# Reading an antibody interface with a PadR regulator, swap by swap

Target, the N-terminal domain-containing PadR transcription regulator protein from a Micrarchaeota archaeon: MRKTTKPFKRLKRHLTSENLWLPIMSIIRKDGEAYAYALPDEMERRFGFKCSRVMVYIVLHMLEGQKLIKSAEKGRRKYYRLTKDGSDTLDAAKQYLKMLSSSL

Starting antibody Fv: VH: QVQLVESGGGVVQPGRSLRLSCAASGFTSGLYSDHWVRQAPGKGLEWVAVMYESFGFIDYVDSVKGRFTISRDNSKNTLYLQMNRLRAEDTAVYYCARIVLRLIRIGDRTILASNEVWGQGTTVTVSS VL: DIQMTQSPSSLSASVGDRVTITCRASQGIDNNLGWYQQKPGKAPKRLIYAASYLDSGVPSRFSGSGSGTEFTLTISSVQPEDFVTYYCLQNWDTLGTFGGGTKVEIK

Computed backbone of the complex, before any changes:
């Protein structure tokens, strides 16, 4: 059985639950758009961690306020897409993480 | 001076309708959710309905789906609960609540925090 | 459909006693749990948010602990005004779920 240390648990938190914008924006871009209610299930399925739907909602609100995502209504549902700035931010994050990993 | 005031409760026969109102004052903008919570006589609290207006999201407890409708009139800053086809088991004190969400940082953790405001409640009695 | 099982449903205590109330969630909810106090004829008042953080103005004799599925509210030294009813609430999902409540009665 593999032991999980405190420093590694902290690292995992900071790459996922403390930075929910990463998995959220990744899902939105991969799918073209995302329905807010479904995001917690999609994050668990694709990234292997559980998150609160309330927490996802407040992060979506902050991302929209920062103009990294935008919403549109389809019927009674609200869907999100990345803006250009959002897509560029996600690309910068992916590049940064790749570079950091290469240096370890 | 943030305040929520419910009104519209009363005594009605089964099968009839009532509309509850929850007037809000003193609130500023922000991400919030609006709620209806009820408490039957001598019983515990039950969350009935939620609205996140910013997301167009509404949900209900199963026992009221199809019968109750939460809505909001922004010009009057008032939340409503339309209750149709009332049953004896809907008898309760109904509270409205507003939860204003925010994130706070404590150490290396981001914590979901909120400010909550509750109304005083309005009583609905469904009896023959 | 998160169910909250709160225990005990009632308990008796004397002023000064330590009181412990527990809640169990039907699934993991991390720290997304609040504790509420309700006096007769009044709306509920939140005491604890995020499982363990004291709300503003709440006396320090109240504390919360737990994460995941098991949570505890503790009153370190019960005061006369504490003989009321307590509820836990999950806020993991957008529609919250209250526990069944615990009435704390004077012995």
């Amino acid at each position: 059985m593999r032991k999980t240390t405190k420093p590694f648990k902290r690292l995992k938190r900071h790459l996922t639950s403390e930075n929910l914008w990463l998995p959220i924006m990744s899902i939105i871009r991969k799918d073209g758009e995302a329905y807010a209610y479904a995001l917690p299930d999609e994050m668990e399925r694709r990234f292997g961690f559980k998150c609160s739907r309330v927490m996802v909602y407040i992060v979506l609100h902050m991302l929209e306020g920062q103009k990294l995502i935008k919403s549109a209504e389809k019927g009674r549902r609200k869907y999100y897409r990345l803006t250009k700035d959002g897509s560029d931010t996600l690309d910068a994050a992916k590049q940064y993480l790749k570079m950091l990993s290469s240096s370890l | 001076q943030v305040q929520l005031v419910e009104s519209g409760g009363g005594v009605v026969q089964p099968g009839r309708s009532l509309r509850l109102s929850c007037a809000a004052s003193g609130f500023t903008s922000g991400l919030y959710s609006d709620h209806w919570v009820r408490q039957a006589p001598g019983k515990g609290l039950e969350w009935v309905a939620v609205m996140y207006e910013s997301f167009g999201f509404i949900d209900y407890v199963d026992s009221v789906k199809g019968r109750f409708t939460i809505s909001r009139d922004n010009s009057k800053n008032t939340l409503y609960l339309q209750m149709n086809r009332l049953r004896a088991e809907d008898t309760a004190v109904y509270y409205c609540a507003r939860i204003v969400l925010r994130l706070i940082r404590i150490g290396d953790r981001t914590i979901l925090a909120s400010n909550e405001v509750w109304g005083q409640g309005t009583t609905v009695t469904v009896s023959s | 459909d998160i169910q909250m099982t709160q225990s005990p449903s009632s308990l008796s205590a004397s002023v000064g006693d330590r009181v412990t109330i527990t809640c169990r969630a039907s699934q993991g909810i991390d720290n997304n749990l609040g504790w509420y106090q309700q006096k007769p004829g009044k709306a509920p008042k939140r005491l604890i948010y995020a499982a363990s953080y004291l709300d503003s103005g709440v006396p320090s004799r109240f504390s919360g602990s737990g994460s995941g599925t098991e949570f505890t509210l503790t009153i370190s030294s019960v005061q006369p005004e504490d003989f009321v009813t307590y509820y836990c609430l999950q806020n993991w999902d957008t529609l919250g779920t209250f526990g069944g409540g615990t009435k704390v009665e004077i012995k």

The site centers on a target helix bearing Arg53, Val54, Met55, Tyr57, Ile58, Leu60, His61 and Met62. Nearby are charged Arg10, Arg13 and Glu18, a loop from Lys50 to Ser52, and strand residues Lys78 and Tyr80. Binder residues always carry VH or VL and are numbered sequentially along each chain; all others belong to the target.

Every structure here is modeled and every outcome is a prediction, not a measurement. Each trial starts from the incumbent, the best design so far.

## Trial 1: VH Asp108 to Phe, VH Arg109 to Lys, VL Asp93 to Ser

Q: How do these swaps leave the binder compared with the incumbent?

A: It probably underperforms, and the incumbent stays. Beforehand, VH Asp108 in CDR-H3 forms salt bridges with Arg10 and Arg13, VH Arg109 pairs with Glu18, and VL Asp93 in CDR-L3 pairs with Arg53. The variant has no reliable pose. Removing acids that face arginines may hurt, but no swap is isolated.

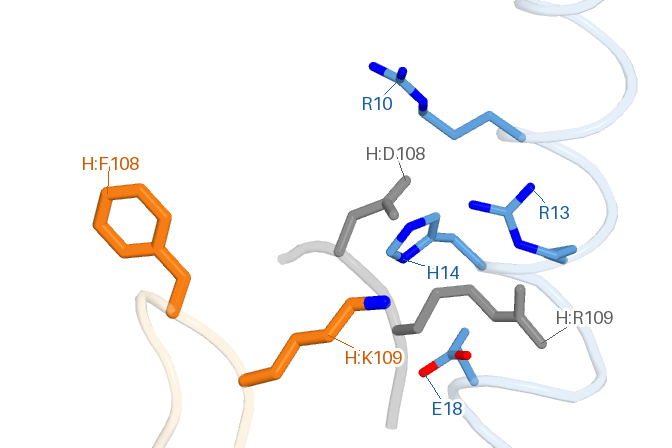
VH Asp108 to Phe and VH Arg109 to Lys, overlaid on the earlier pose near Arg10, Arg13, His14 and Glu18, with old side chains gray, new ones orange and target residues blue. In every panel, a dashed line is a polar contact in that particular model; the discussion ignores those that don't recur across predictions.

## Trial 2: VH Leu101 to Asn, VH Arg102 to Glu, VH Leu103 to Met

Q: Is predicted binding preserved, improved or reduced by these CDR-H3 swaps?

A: Reduced, so they are dropped. VH Leu101 rests on Val54 and Ile58, whereas Asn keeps only Ile58. VH residue 102 grazes Ile58 either way. VH Met103 adds Val59 to leucine's partners Met55, Ile58 and Met62. Polar Asn may suit this greasy surface poorly, though the blame could be shared.

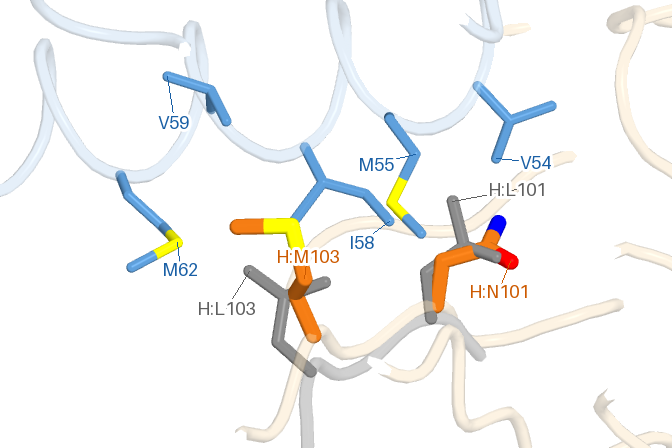
VH Leu101 to Asn and VH Leu103 to Met beside Val54, Met55, Ile58, Val59 and Met62.

## Trial 3: VH Leu112 to Phe, VL Asp93 to Glu

Q: Where does this variant land relative to the incumbent?

A: Below it, by prediction, and it is set aside. VH Leu112 in CDR-H3 originally lies against Val54, while VL Asp93 pairs with Arg53. Both replacements keep the chemistry but add size. Crowding is plausible, but the pose is too uncertain to show it.

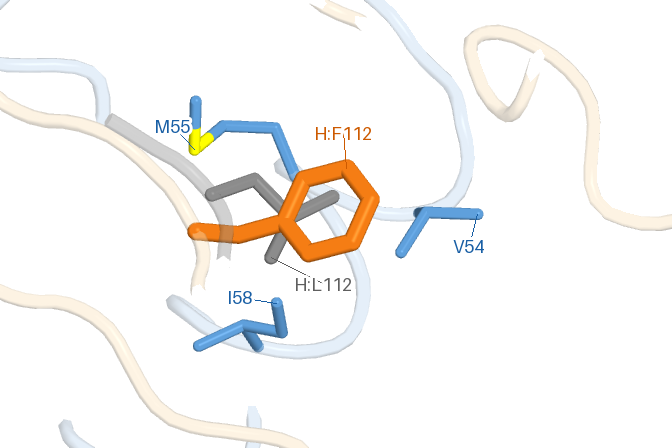
VH Leu112 to Phe near Val54, Met55 and Ile58.

## Trial 4: VH Leu103 to Phe

Q: Would this be considered an affinity-maturing swap?

A: No, predicted affinity erodes sharply, and leucine stays. It nestles against Met55, Ile58 and Met62, while the Phe variant finds no dependable pose. Both side chains are hydrophobic, so the rigid ring's shape is the likely problem.

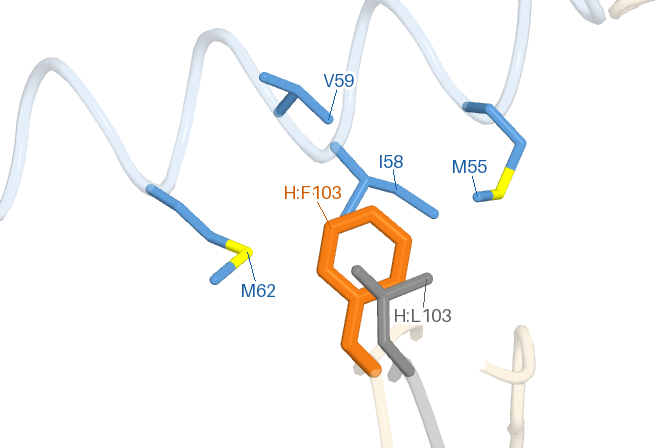
VH Leu103 to Phe with Met55, Ile58, Val59 and Met62.

## Trial 5: VH Arg105 to Lys

Q: True or false: this swap would boost affinity.

A: False; predicted affinity stays about level, and the incumbent is kept. VH Arg105 in CDR-H3 only brushes His14 and Glu18, and Lys makes no lasting contact. A swap that keeps the charge at the interface's edge probably has little to disturb.

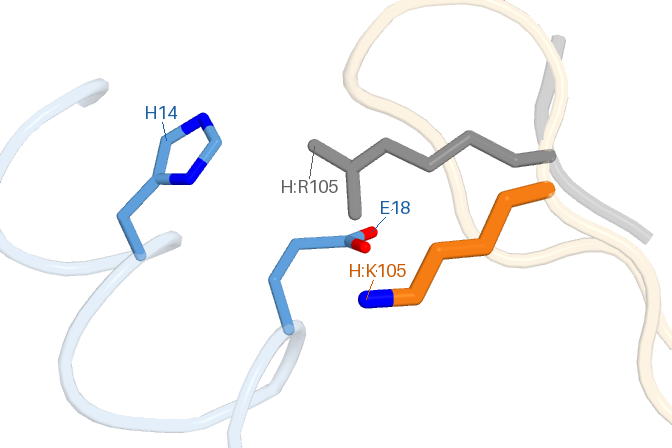
VH Arg105 to Lys near His14 and Glu18.

## Trial 6: VH Leu31 to Phe

Q: What's the likely effect of this CDR-H1 swap?

A: Likely a gain in binding, making this the new incumbent. Leucine contacts Ile58 and His61; Phe keeps both and also reaches Tyr57. The broader nonpolar ring seems to cover this part of the helix more fully.

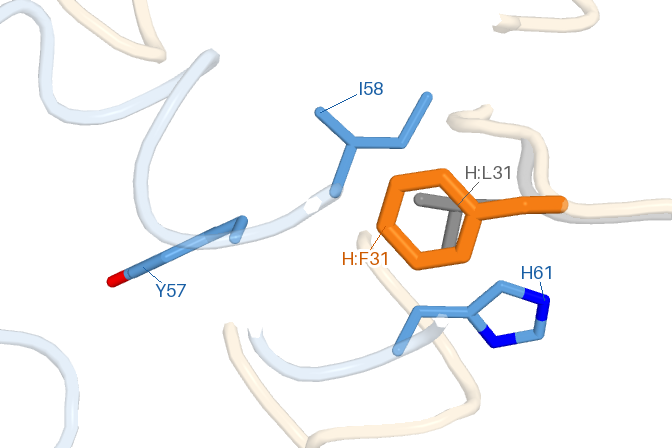
VH Leu31 to Phe with Tyr57, Ile58 and His61.

## Trial 7: VL Asp93 to Tyr

Q: How does this swap leave the binder compared with the incumbent?

A: It probably underperforms by a wide margin and is discarded. The salt bridge to Arg53 gives way to a glancing touch on Val54, and neighboring VL Trp92 loses its backbone hydrogen bond to Ser52. Replacing the small acid may unsettle the loop beyond this one position.

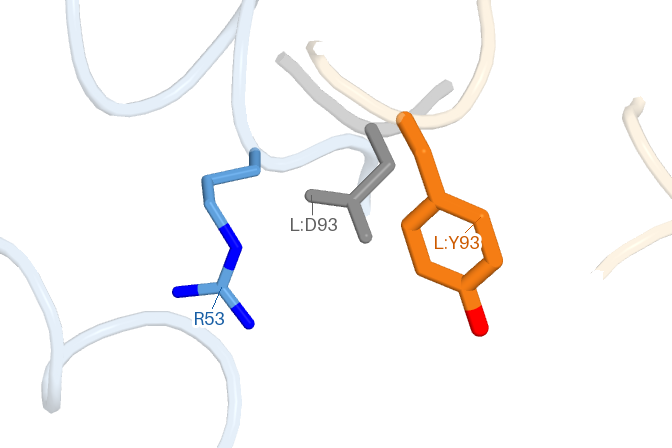
VL Asp93 to Tyr beside Arg53.

## Trial 8: VH Asp108 to Lys

Q: Is predicted binding preserved, improved or reduced by this swap?

A: Reduced, so Asp stays. Its salt bridges with Arg10 and Arg13 vanish, and Lys merely skims Glu18. This basic patch appears to favor an acidic partner, consistent with trial 1.

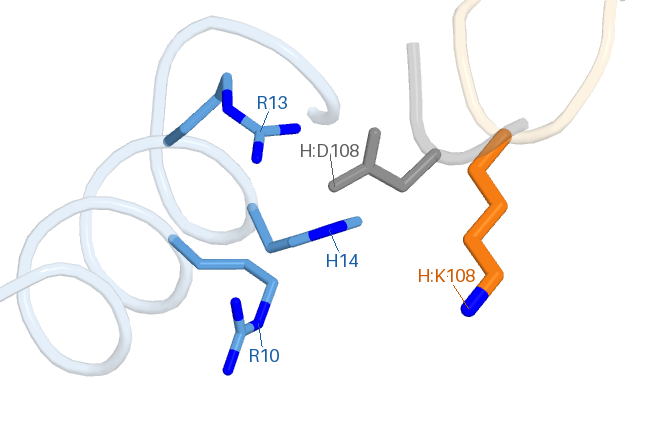
VH Asp108 to Lys with Arg10, Arg13 and His14.

## Trial 9: VH Ser54 to Asp, VH Gly56 to Leu, VH Phe57 to His

Q: Where does this CDR-H2 variant land relative to the incumbent?

A: Above it, by prediction, and all three swaps carry forward. VH Asp54 retains serine's backbone hydrogen bond to Lys78. VH Leu56 lies against Glu73, Arg76 and Arg77, where glycine had no stable contact. VH His57 keeps the packing against Tyr37 and Tyr57 and adds a hydrogen bond to Tyr57.

Meanwhile, Arg53 loses its backbone hydrogen bond with VL Trp92 and its salt bridge with VL Asp93, so neither seems essential. The added contacts may outweigh those losses, but no single swap can take the credit.

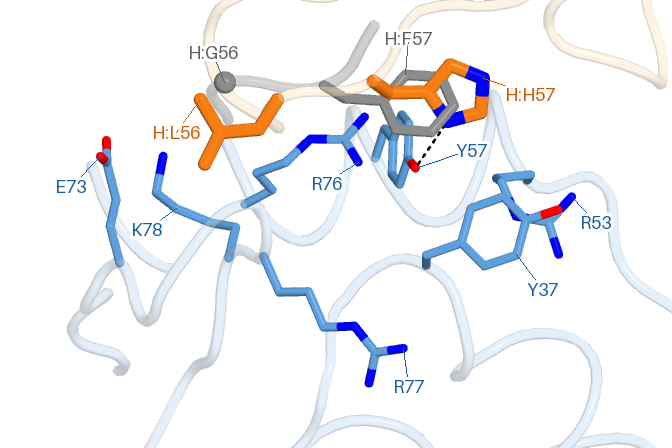
VH Gly56 to Leu and VH Phe57 to His among Tyr37, Tyr57, Glu73, Arg76, Arg77 and Lys78.

## Trial 10: VH Leu103 to Phe, VH Asp108 to Thr, VH Leu112 to Phe

Q: Would these swaps be considered affinity-maturing?

A: No, predicted affinity falls steeply, and none is kept. VH Phe103 loses Met55, and VH Phe112 holds only Ile58 where leucine now also reaches Val54 and Met55. VH Thr108 gives up the aspartate's links to Arg13 and His14. Glu18 also loses its salt bridge with VH Arg109 and its backbone hydrogen bond with VH Thr110. The rings may keep CDR-H3 from seating, echoing trial 4.

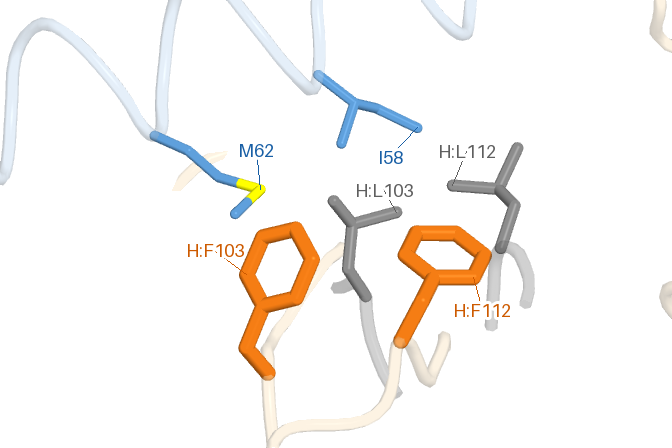
VH Leu103 to Phe and VH Leu112 to Phe near Ile58 and Met62, with the old binder overlaid on the new pose.

## Trial 11: VH Leu103 to Glu, VH Arg109 to Leu

Q: True or false: these swaps would boost affinity.

A: False; predicted affinity goes far down, and the incumbent holds. VH Glu103 keeps Met62 but loses Met55 and Ile58. VH Leu109 removes a like-charge encounter with Arg13, but also the salt bridge to Glu18. Hydrogen bonds from VH Asp108 to His14 and from VH Thr110 to Glu18 disappear too. Putting charge on a nonpolar patch while removing it from a polar one plausibly hurts at both.

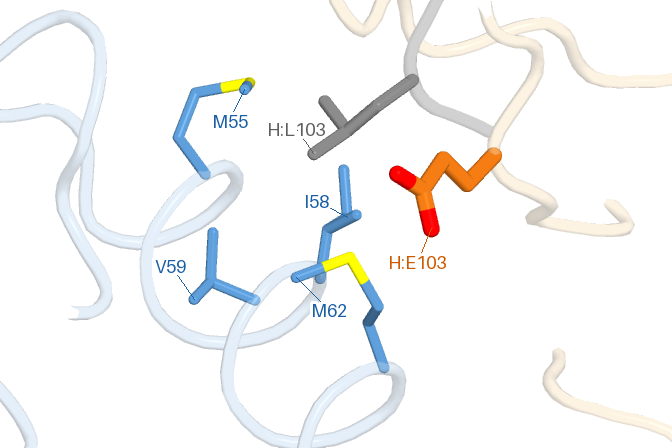
VH Leu103 to Glu with Met55, Ile58, Val59 and Met62.

## Trial 12: VH Phe55 to Asp

Q: What's the likely effect of this CDR-H2 swap?

A: Likely a large loss in binding, so Phe stays. The ring sits among Ala36, Tyr57, Leu60 and Tyr80, whereas Asp makes no persistent contact. VH Leu56 picks up Lys78, but VH Asp54 loses its backbone hydrogen bond there. A short, charged side chain seems unable to fill this hydrophobic niche.

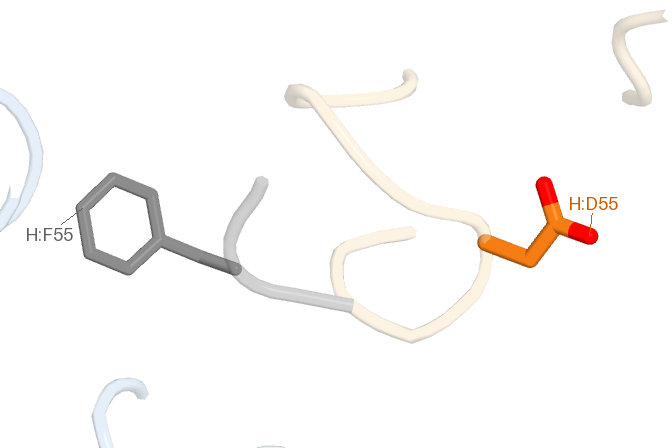
VH Phe55 to Asp, with the old binder overlaid on the new pose and no target residue near enough to draw.

## Trial 13: VH Phe31 to Tyr, VH Asp54 to Tyr, VL Asn91 to Arg

Q: How do these swaps leave the binder compared with the incumbent?

A: It probably underperforms, and they are dropped. VH Tyr31 keeps His61 but loses Tyr57 and Ile58. VH Tyr54 retains the backbone bond to Lys78 and adds a hydrogen bond to Glu64. VL residue 91 just brushes Ser52 and Val54 either way. The lost helix packing may outweigh the new bond, though the swaps are not separated.

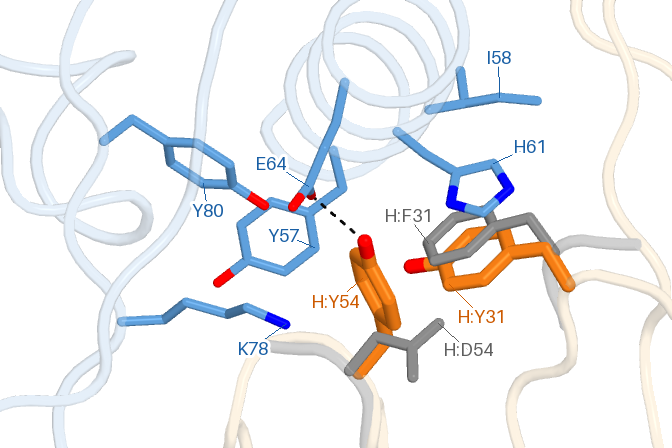
VH Phe31 to Tyr and VH Asp54 to Tyr with Tyr57, Ile58, His61, Glu64 and Lys78.

## Trial 14: VH Phe31 to Leu, VH Phe55 to Met, VH Val100 to Thr

Q: Is predicted binding preserved, improved or reduced by these swaps?

A: Greatly reduced, and the incumbent remains. The variant cannot be placed with confidence. It undoes trial 6 and removes the ring nestled by Tyr57, Leu60 and Tyr80, while VH Val100 has no regular target contact to lose. Losing both rings is a plausible cause.

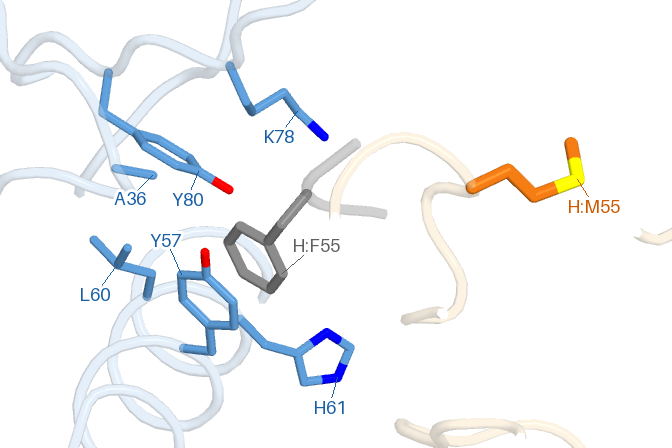
VH Phe55 to Met, overlaid on the earlier pose near Ala36, Tyr57, Leu60 and Tyr80.

## Trial 15: VH Tyr52 to Phe, VH Leu112 to Ile

Q: Where does this variant land relative to the incumbent?

A: Above it, by prediction, and it becomes the incumbent. VH Phe52 in CDR-H2 still meets Tyr57, and VH Ile112 still meets Val54, Met55 and Ile58. VH Leu101 regains its packing against Ile58. The fit may be snugger, but such similar contacts do not reveal which swap helps.

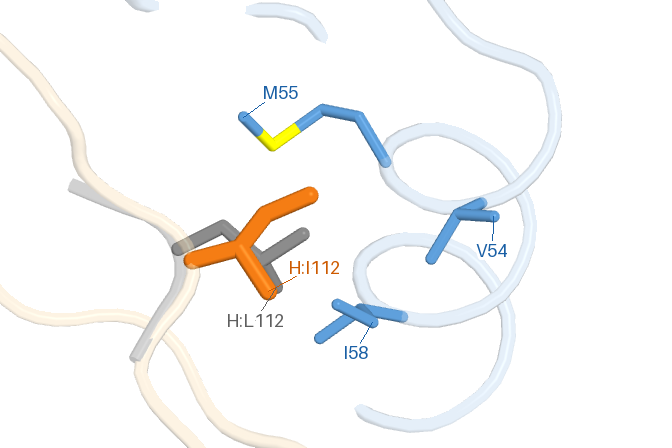
VH Leu112 to Ile with Val54, Met55 and Ile58.

## Trial 16: VL Trp92 to His

Q: Would this CDR-L3 swap be considered affinity-maturing?

A: No, predicted affinity drops heavily, and Trp stays. It spans Lys50, Cys51 and Ser52 and makes a backbone hydrogen bond to Ser52, whereas His only grazes Ser52. The smaller, more polar ring probably cannot cover this loop.

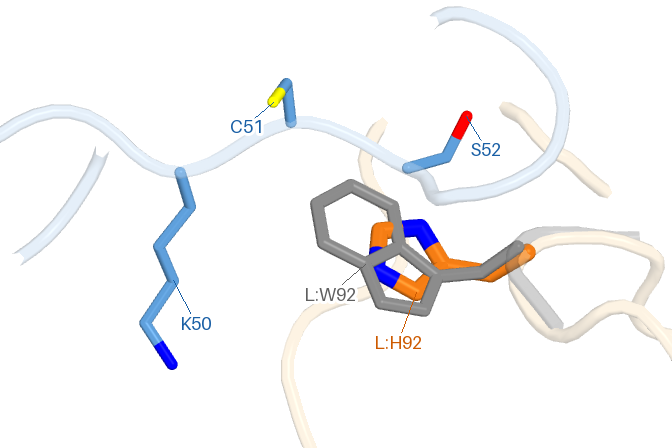
VL Trp92 to His with Lys50, Cys51 and Ser52.

## The overall best design

The design from trial 15 is best: VH: QVQLVESGGGVVQPGRSLRLSCAASGFTSGFYSDHWVRQAPGKGLEWVAVMFEDFLHIDYVDSVKGRFTISRDNSKNTLYLQMNRLRAEDTAVYYCARIVLRLIRIGDRTIIASNEVWGQGTTVTVSS VL: DIQMTQSPSSLSASVGDRVTITCRASQGIDNNLGWYQQKPGKAPKRLIYAASYLDSGVPSRFSGSGSGTEFTLTISSVQPEDFVTYYCLQNWDTLGTFGGGTKVEIK

It carries VH Leu31 to Phe, VH Tyr52 to Phe, VH Ser54 to Asp, VH Gly56 to Leu, VH Phe57 to His and VH Leu112 to Ile, with VL unchanged. Its modeled interface is confident, and it is predicted to bind far better than the start.

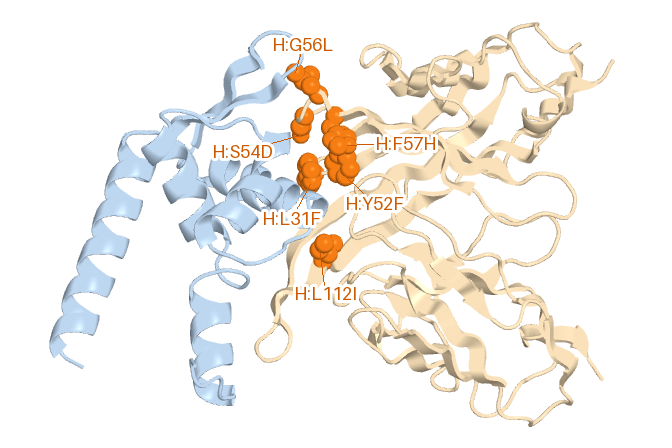
The whole final complex, with the target pale blue, the binder pale orange and side chains that differ from the start as orange spheres.

## What this target wants from a binder

The predictions favor aromatic rings around Tyr57, especially VH Phe31, which reaches Ile58 and His61, and VH Phe55, which reaches Leu60 and Tyr80. VH Phe52, VH Asp54, VH Leu56 and VH His57 also belong to the best design, though each is supported only in combination.

Along Val54, Met55, Ile58 and Met62, they favor branched aliphatic side chains: VH Leu101, VH Leu103 and VH Ile112. The charged patch suits an acid at VH 108 facing Arg10 and Arg13, with VH Arg109 and VH Thr110 holding Glu18. The loop from Lys50 to Ser52 favors the large ring of VL Trp92.

The predictions argue against Phe at VH 103, Asp at VH 55, Lys at VH 108, His at VL 92 and Tyr at VL 93. Phe at VH 112 and polar side chains at VH 101 or VH 103 also look unfavorable, although they appear only alongside other swaps.